The target is a SixA phosphatase family protein from Rhodoblastus.

Target sequence: MRRLILFRHAEAIHSSRYRDHERPLTEAGRKEAAEAGARLAESPPQIDLALVSDSQRARETWDNASAALKVAPEARFDRRIYEAERHDLMELVRAQPHSVRTLVMVGHNPALAEFATHFVGRGEPHALKRLGRGFPTGAIALFEIEDVEWRKLRWGDGRLIDLWA

Starting nanobody (VHH) binder, numbered sequentially along the chain: QVQLQESGGGLVQAGGSLRLSCAASGNFLMLTNRGWYRQAPGKEREFVAGISDDGSTLYADSVKGRFTISRDNAKNTVYLQMNSLKPEDTAVYYCAVGLNRMRTNAELFLYWGQGTQVTVSS

The two are predicted to dock like this:
């Protein structure tokens, strides 16, 4: 059993003072990220790897969330996630080594929402309905995947077990 | 909320044609897949045709070449043109909206219409 966790960055400041890549979180966004982290800390199994957009808002989201984890996973900050489309995200996921059992990806809409809606093949009714409403800032989708190699992952392989928004 | 209203069902002779309509209202933000299912008496509900927001279509083998799904985004309406109808097409036809593009898994269709009866006489 493998797990893929999709995590949309938390609320970020909307101001012309920042280039988009450099926009930081709001105070509410930092709290949102910390709360998401507390939920992740209560959810076994332990995260093995985090793939995080290198944007300021995604970095801050992960920094605030990961503070709650008892064991800090390896985190990789990757610019390819910042402007990715859903297929680019799948390529990144497929590239991961088989030793990674629980993977978190911290990124942006619309790519994350589009990834989630194409990746889901089944799931808990409540989680599916939440996904149908949208994938807002700070949202986390938890997918279970049959024990297949990441490189063989296909659209529709995900079982959506929960969605926190 | 999402609400769906089917229309266009009825009685038709074998070899005939019908066009079903499904008008949708409400918020469709992540519900990009539209489809038609049918249920004959004593049988399980089965997939008929689906269409995504980019116009991609999928058909059950039993209806390929006879049925055409289409959409009118301005009217938020999905159509099922049914040609060369056979007695085995007799069923209640349901429209549905769902999450997963080009999938036939009914679990992913989250909102359903009340259904419209299609009866094909021999």
């Amino acid at each position: 059993m493998r797990r893929l966790i999709l995590f949309r960055h938390a609320e970020a400041i909307h101001s012309s003072r920042y280039r988009d890549h450099e926009r930081p979180l709001t105070e509410a966004g930092r709290k949102e990220a910390a709360e998401a982290g507390a939920r992740l800390a209560e959810s076994p199994p332990q995260i093995d790897l985090a793939l995080v957009s290198d944007s300021q808002r995604a970095r801050e989201t992960w920094d605030n969330a990961s503070a709650a984890l008892k064991v800090a996973p390896e985190a990789r900050f990757d610019r390819r996630i910042y402007e990715a489309e859903r297929h680019d995200l799948m390529e990144l996921v497929r590239a991961q080594p088989h030793s990674v059992r629980t993977l978190v990806m911290v990124g942006h809409n619309p790519a994350l929402a589009e990834f989630a809606t194409h990746f889901v093949g089944r799931g808990e009714p409540h989680a599916l309905k939440r996904l149908g409403r949208g994938f807002p800032t700070g949202a986390i989708a938890l997918f279970e995947i049959e024990d297949v190699e990441w490189r063989k992952l296909r659209w529709g392989d995900g079982r959506l077990i929960d969605l926190w928004a | 909320q999402v609400q769906l209203q089917e229309s266009g069902g009825g009685l038709v002779q074998a070899g005939g044609s019908l066009r079903l309509s499904c008008a949708a209202s409400g918020n469709f933000l992540m519900l990009t897949n539209r489809g038609w299912y049918r249920q004959a008496p004593g049988k399980e509900r089965e997939f008929v045709a689906g269409i995504s927001d980019d116009g991609s279509t999928l058909y059950a083998d039993s209806v390929k070449g006879r049925f055409t799904i289409s959409r009118d985004n301005a009217k938020n309406t999905v159509y099922l043109q049914m040609n060369s109808l056979k007695p085995e097409d007799t069923a209640v036809y349901y429209c549905a909206v769902g999450l997963n593009r080009m999938r036939t898994n009914a679990e992913l269709f989250l909102y359903w219409g009340q259904g419209t009866q299609v009866t094909v006489s021999s």

The structures and binding effects described here, however believable, are computed predictions and have not been measured.

## Trial 1

What happens when the binder takes L31G in CDR1 and R103P in CDR3?

The pair is predicted to bind worse, so the starting design remains the current lead. L31 originally rests against target G132, while R103 only grazes target W155 and G156. The variant cannot be placed reliably. Glycine loosens a backbone and proline restricts it, so either could disturb its loop.

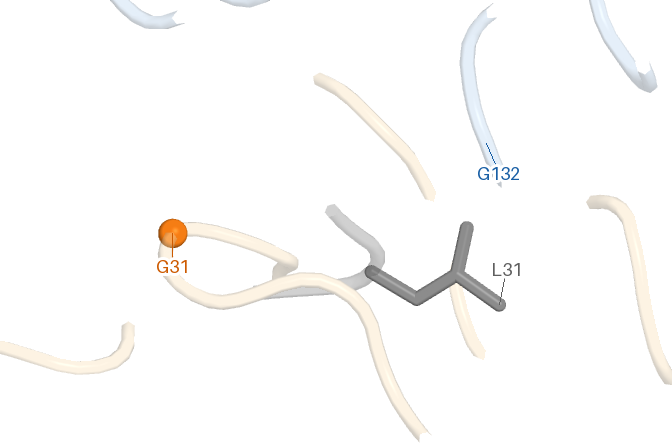
L31G near target G132, with the variant laid onto the earlier pose, the old side chain in gray, the new in orange and the target in blue. Each close-up shows one of several predicted models, with close polar atoms joined by dashes; the text counts only contacts that most of the models share.

## Trial 2

How does N100L, in the binder's CDR3, compare with the current lead?

It is disfavored by the calculation and set aside. N100 forms a hydrogen bond to the backbone of target V120, in a loop. Leucine is similar in size but has no polar side-chain atoms. Losing that bond is a plausible cause, though the variant's position on the target is uncertain.

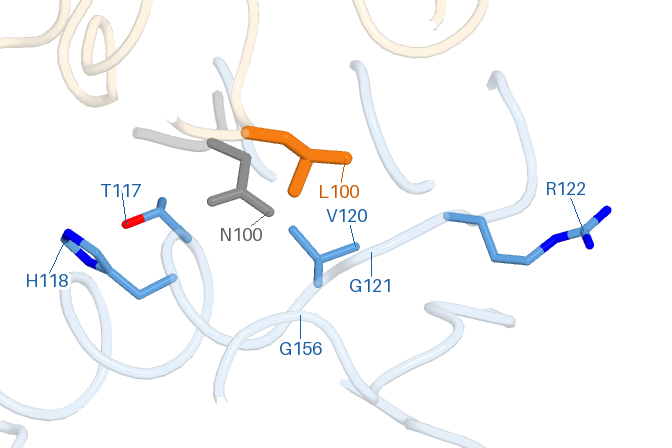
N100L with target T117, H118, V120 and G121.

## Trial 3

What does N105Y do in the binder's CDR3?

Predicted binding is weaker, and N105 stays. The asparagine hydrogen-bonds to the backbone of target G121. No dependable pose emerges with tyrosine, whose large ring may be hard to fit where a short side chain approaches the target's main chain.

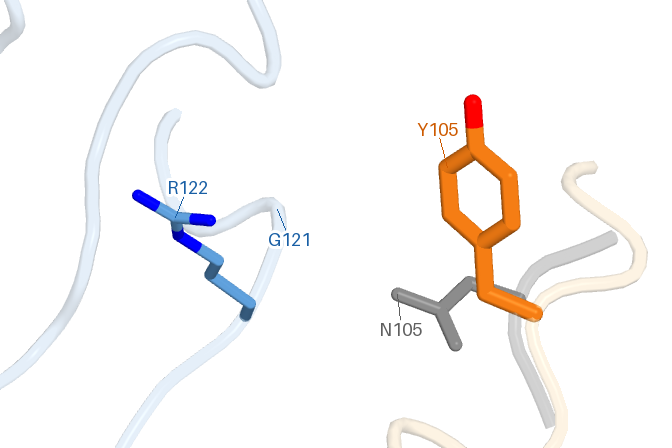
N105Y with target G121 and R122.

## Trial 4

How does the binder fare with N100H?

This mutation is a predicted loss and is dropped. Histidine can form hydrogen bonds, but its ring presents them in a different geometry from asparagine's amide. It may therefore be a poor substitute at the backbone of target V120, although the pose is too uncertain to show this.

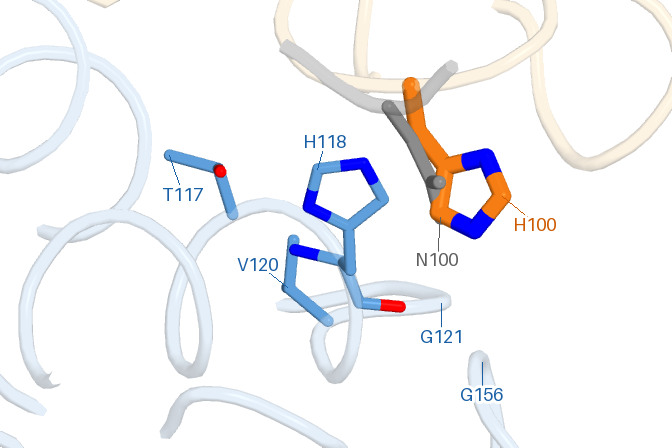
N100H with target T117, H118, V120 and G121.

## Trial 5

What follows from pairing T32H and N33A in the binder's CDR1?

The variant is predicted to bind better and becomes the current lead, carrying both mutations forward. Neither original residue touches the target consistently. H32 now lies against target T117, in a helix, and hydrogen-bonds to it, while A33 makes no lasting contact. Histidine's longer reach and polar ring offer a likely explanation, but A33 could contribute by shaping the loop.

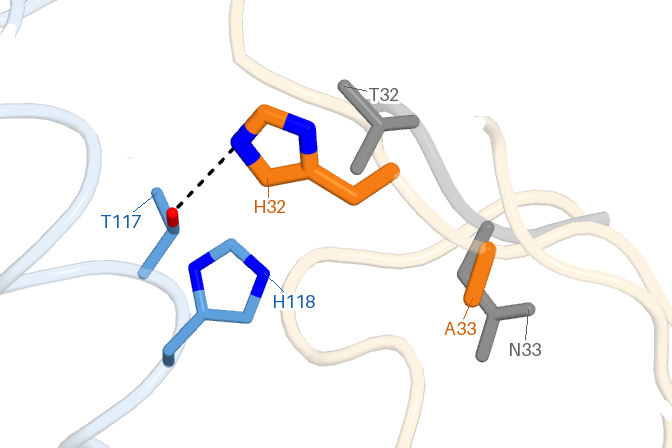
T32H and N33A with target T117 and H118.

## Trial 6

What is the effect of M30V in the binder's CDR1 together with E107V in CDR3?

The result is a large predicted loss, and neither is kept. M30 fits against target A113, L131, G132 and G134. E107 leans on target R122 and hydrogen-bonds to the backbone of G123. Valine lacks both methionine's reach and glutamate's polar tip, but with no reliable pose and both changed at once, the cost cannot be apportioned.

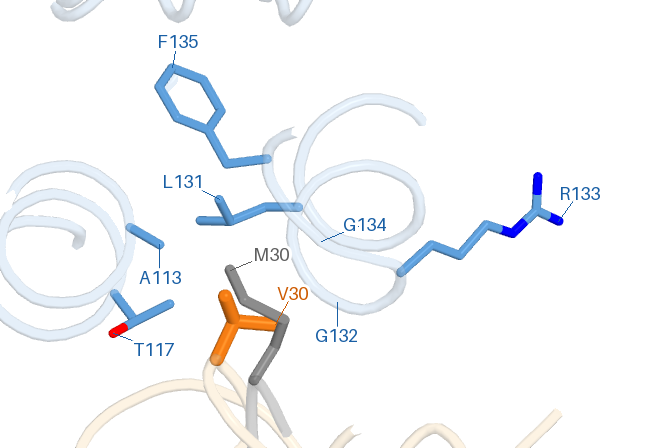
M30V with target A113, T117, L131, G132 and G134.

## Trial 7

Where does M30Y alone leave the binder?

It is expected to be a weaker binder, so M30 remains. Tyrosine keeps the contact with target A113 and meets E114 and T117, but gives up L131, G132 and G134. This suggests that flexible, nonpolar methionine follows the surface around the target's glycines in a way that a rigid ring cannot.

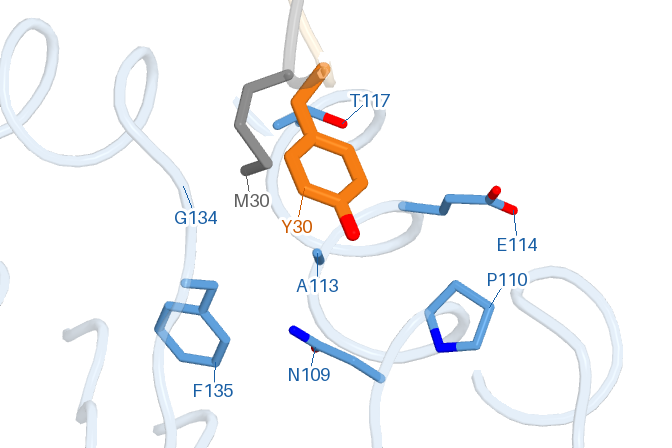
M30Y with target A113, E114, T117 and G134.

## Trial 8

What does N100H do in a binder that now carries H32 and A33?

Predicted binding is again weaker, and the current lead is unchanged. Here N100 touches target H118 and hydrogen-bonds to the backbones of both H118 and V120. Histidine retains only the bond to V120. Asparagine's compact amide, which can both donate and accept, seems better matched to this stretch of main chain.

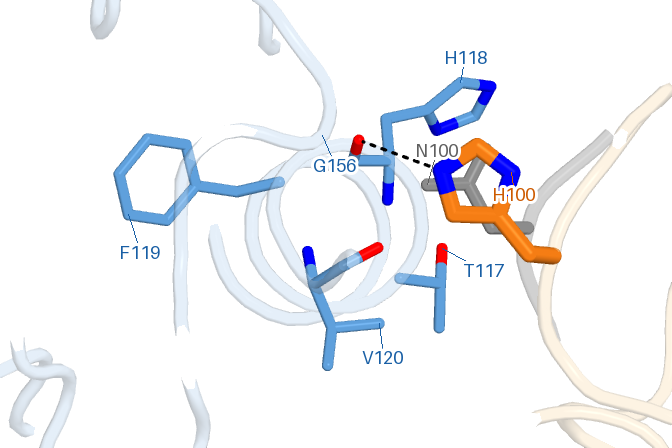
N100H with target T117, H118 and V120.

## Trial 9

How does the calculation treat M102Y in the binder's CDR3?

It is favored, and Y102 joins the current lead. M102 has no consistent partner on the target, whereas tyrosine settles against target H118 and W155 and hydrogen-bonds to H118. The binder's neighboring R103 also gains contact with target G121 and a hydrogen bond to the backbone of G156. The benefit may thus come partly from how this whole segment of CDR3 sits.

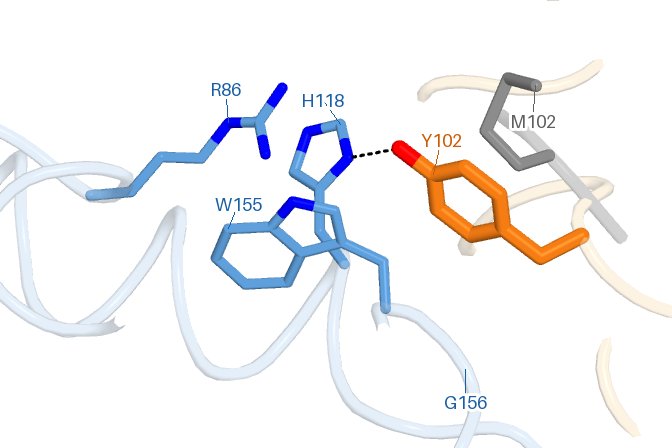
M102Y with target R86, H118, W155 and G156.

## Trial 10

What comes of M30N and L31N together in the binder's CDR1?

The variant is predicted to bind far worse and is discarded. M30 had covered target A113, T117, G132 and G134, with L31 just brushing G132. The variant has no trustworthy placement. Polar amides probably suit this largely nonpolar patch poorly, though the trial does not separate the two mutations.

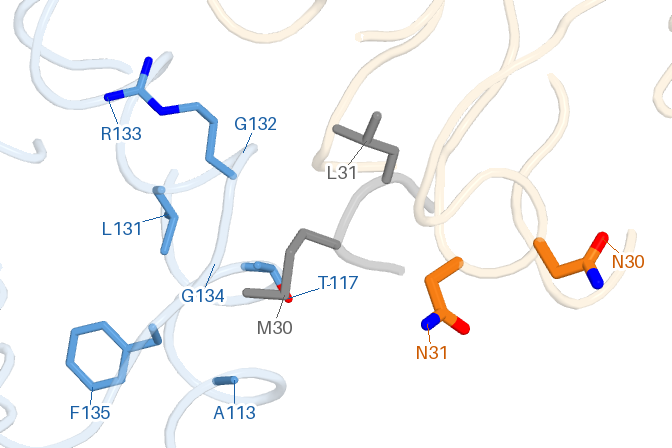
M30N and L31N, laid onto the earlier pose, with target A113, T117, L131, G132 and G134.

## Trial 11

What does R101L in the binder's CDR3 change?

It brings a large predicted gain and is carried into the current lead. The contacts do not explain this: neither R101 nor L101 touches the target consistently, and the binder's Y102 even loses its hydrogen bond to target H118. In the starting design, R101 lay near the likewise positive target R86, so relief of charge repulsion is one possibility. A change in the loop's preferred shape is another.

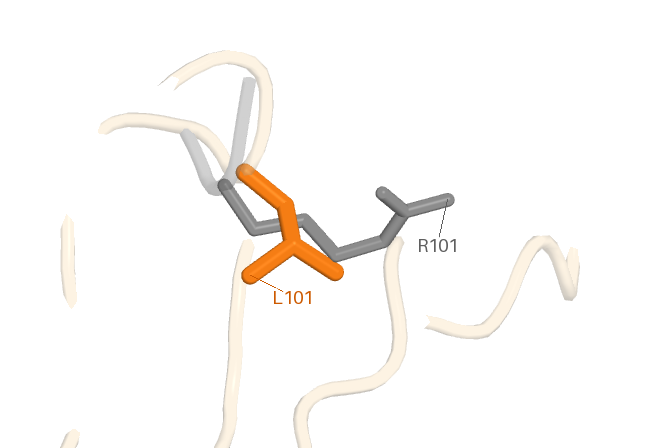
R101L, with no target residue close enough to be drawn.

## Trial 12

How does L31K alone affect the binder?

Predicted binding is much weaker, so L31 stays. Leucine only skims target G132, and lysine finds no regular partner. The larger change is next door, where the binder's M30 loses target A113, T117 and L131. L31 may help hold CDR1 in position, an idea consistent with the earlier variants that put glycine or asparagine here.

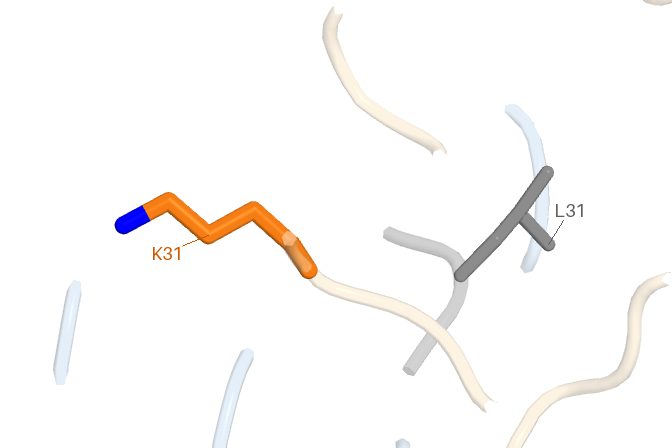
L31K, with the old binder laid onto the new pose and no target residue close enough to be drawn.

## Trial 13

What happens with N100R and E107I, both in the binder's CDR3?

The pair is strongly disfavored by the calculation and is not kept. N100 had hydrogen-bonded to the backbones of target T117 and V120. E107 had bonded to the backbone of target G123 while touching R122 and L128. The new pose is unresolved. Arginine may be too long for the first site, and isoleucine's side chain cannot hydrogen-bond at the second, so either could be responsible.

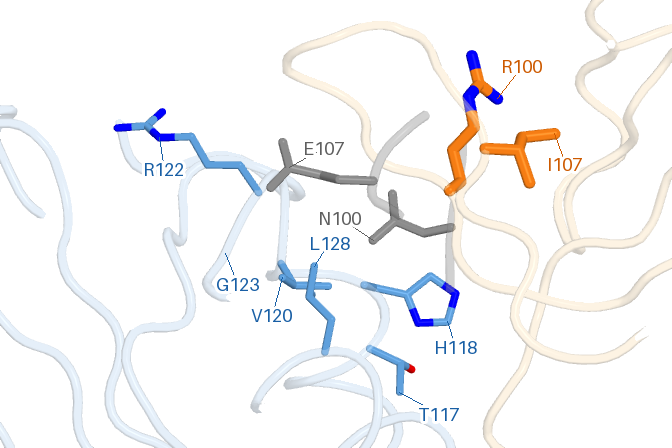
N100R and E107I with target T117, V120, R122, G123 and L128.

## Trial 14

What is the outcome of L108F in the binder's CDR3?

This is expected to be a much weaker binder, and L108 is retained. Phenylalanine keeps leucine's contacts with target V120, G121 and L128 and adds R122. However, the binder's N105 and E107 lose their hydrogen bonds to the backbones of target G121 and G123, respectively, and E107 leaves R122. The bigger ring appears to gain its contact by displacing its neighbors.

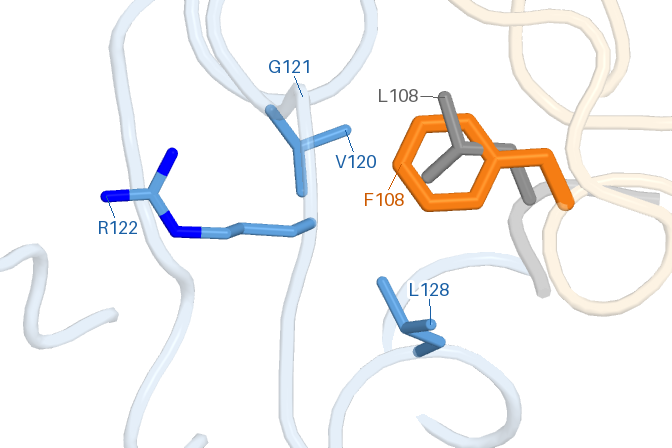
L108F with target V120, G121, R122 and L128.

## Trial 15

How does the binder respond to N100D?

The calculation gives a large predicted loss, so N100 stays. Aspartate touches and hydrogen-bonds to target H118, but the backbone bonds to T117 and V120 disappear. The binder's H32 also loses its bond to target T117 and its contact with H118, and L99 parts from target V120. Aspartate has asparagine's shape but no side-chain donor for backbone carbonyls, which suggests that this site needs the amide's chemistry as well as its size.

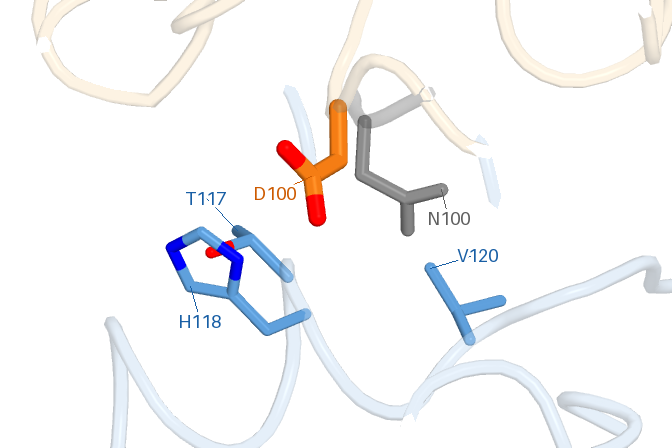
N100D with target T117, H118 and V120.

## Trial 16

What does N105T mean for the binder?

Predicted binding is about the same, and the current lead keeps N105. Threonine gives up the hydrogen bond to the backbone of target G121 and makes only glancing contact there. That bond therefore seems dispensable, and the earlier predicted loss with tyrosine more likely reflects bulk.

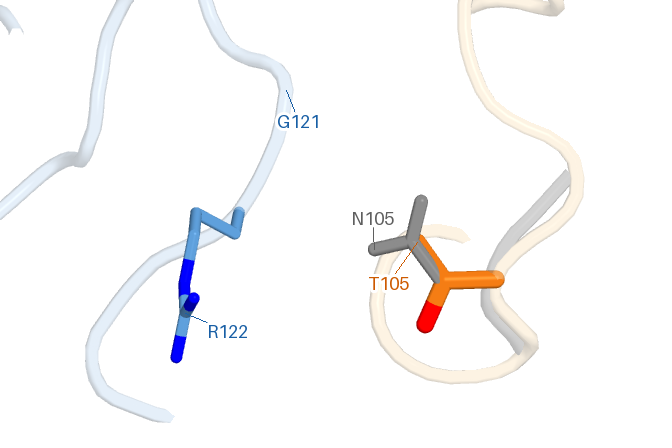
N105T with target G121 and R122.

## Trial 17

How does Y102V compare in the binder's CDR3?

It is predicted to bind about equally well, and Y102 stays in place. Tyrosine lies against target H118, W155 and G156, while valine keeps W155 and G156. With L101 present, an aromatic ring is evidently not required. Both residues reach W155, which methionine did not do consistently in the earlier design, so that contact may be the useful part.

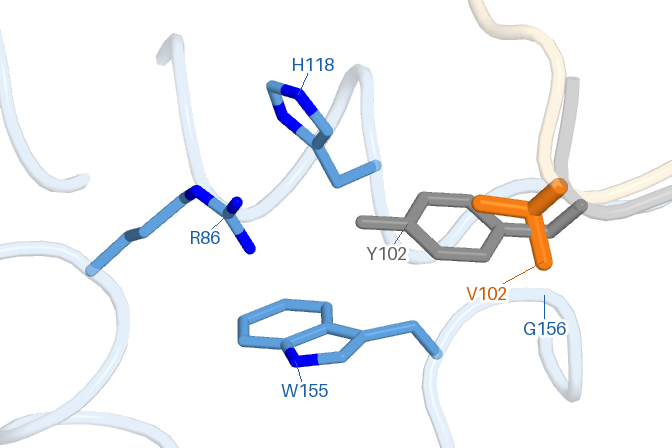
Y102V with target R86, H118, W155 and G156.

## Trial 18

What results from H32L in the binder's CDR1 combined with R103L in CDR3?

The pair is predicted to bind worse and is not adopted. L32 touches target T117 and H118 but lacks histidine's hydrogen bond to T117. L103 still meets target G121 but loses arginine's bond to the backbone of G156 and its salt bridge with D157. Elsewhere, the binder's Y102 regains its bond to target H118, and M30 loses target T117. The missing polar interactions probably matter, though neither mutation is tested alone.

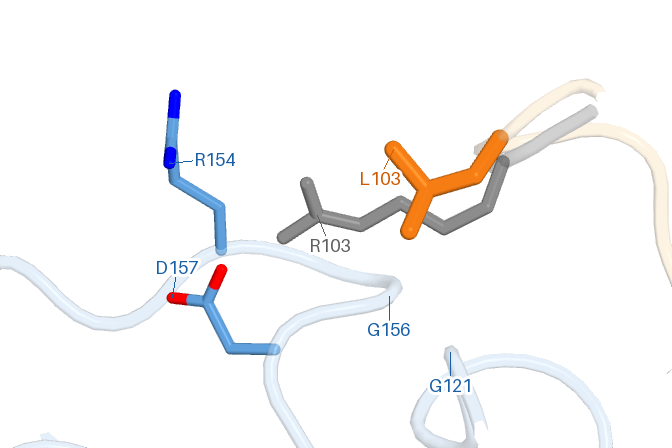
R103L with target G121, G156 and D157.

## The final design and what the target wants

The best design overall comes from trial 11 and carries T32H, N33A, R101L and M102Y. It is predicted to bind far better than the starting design, with a confidently modelled interface.

Final sequence: QVQLQESGGGLVQAGGSLRLSCAASGNFLMLHARGWYRQAPGKEREFVAGISDDGSTLYADSVKGRFTISRDNAKNTVYLQMNSLKPEDTAVYYCAVGLNLYRTNAELFLYWGQGTQVTVSS

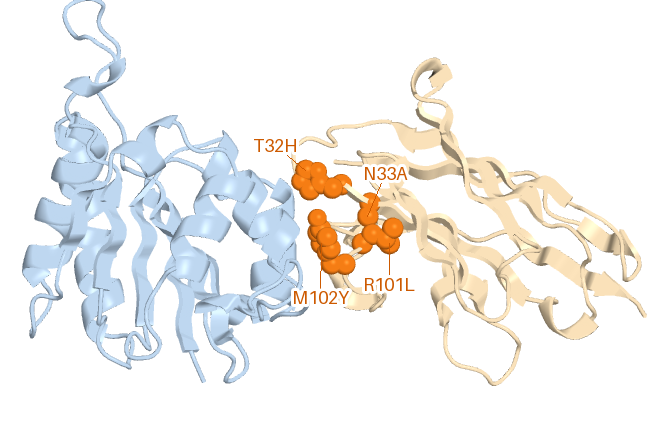
The final complex, with the target in pale blue, the binder in pale orange and the side chains that differ from the start as orange spheres.

In the binder's CDR1, the predictions favor flexible, nonpolar methionine at 30, against target A113, T117, L131, G132 and G134, with leucine beside it at 31. The favored designs have histidine at 32, hydrogen-bonding to target T117, and alanine at 33, although these were only introduced together.

In CDR3, they favor asparagine at 100 for the backbones of target T117 and V120, and no replacement tried matches it. The binder's leucines at 99, 108 and 110 gather around target L128, with L99 and L108 also covering V120. R103 pairs with target D157 and E107 bonds to the backbone of target G123, though neither was changed alone. Leucine is strongly preferred to arginine at 101 despite making no lasting contact. There is more freedom at 102, where tyrosine or valine can meet target W155, and at 105, where either small polar residue, asparagine or threonine, serves.

The predictions argue against aromatic bulk at binder positions 30, 105 and 108, against lysine at 31 or arginine at 101, and against exchanging the amide at 100 for a charge, a ring or a nonpolar side chain.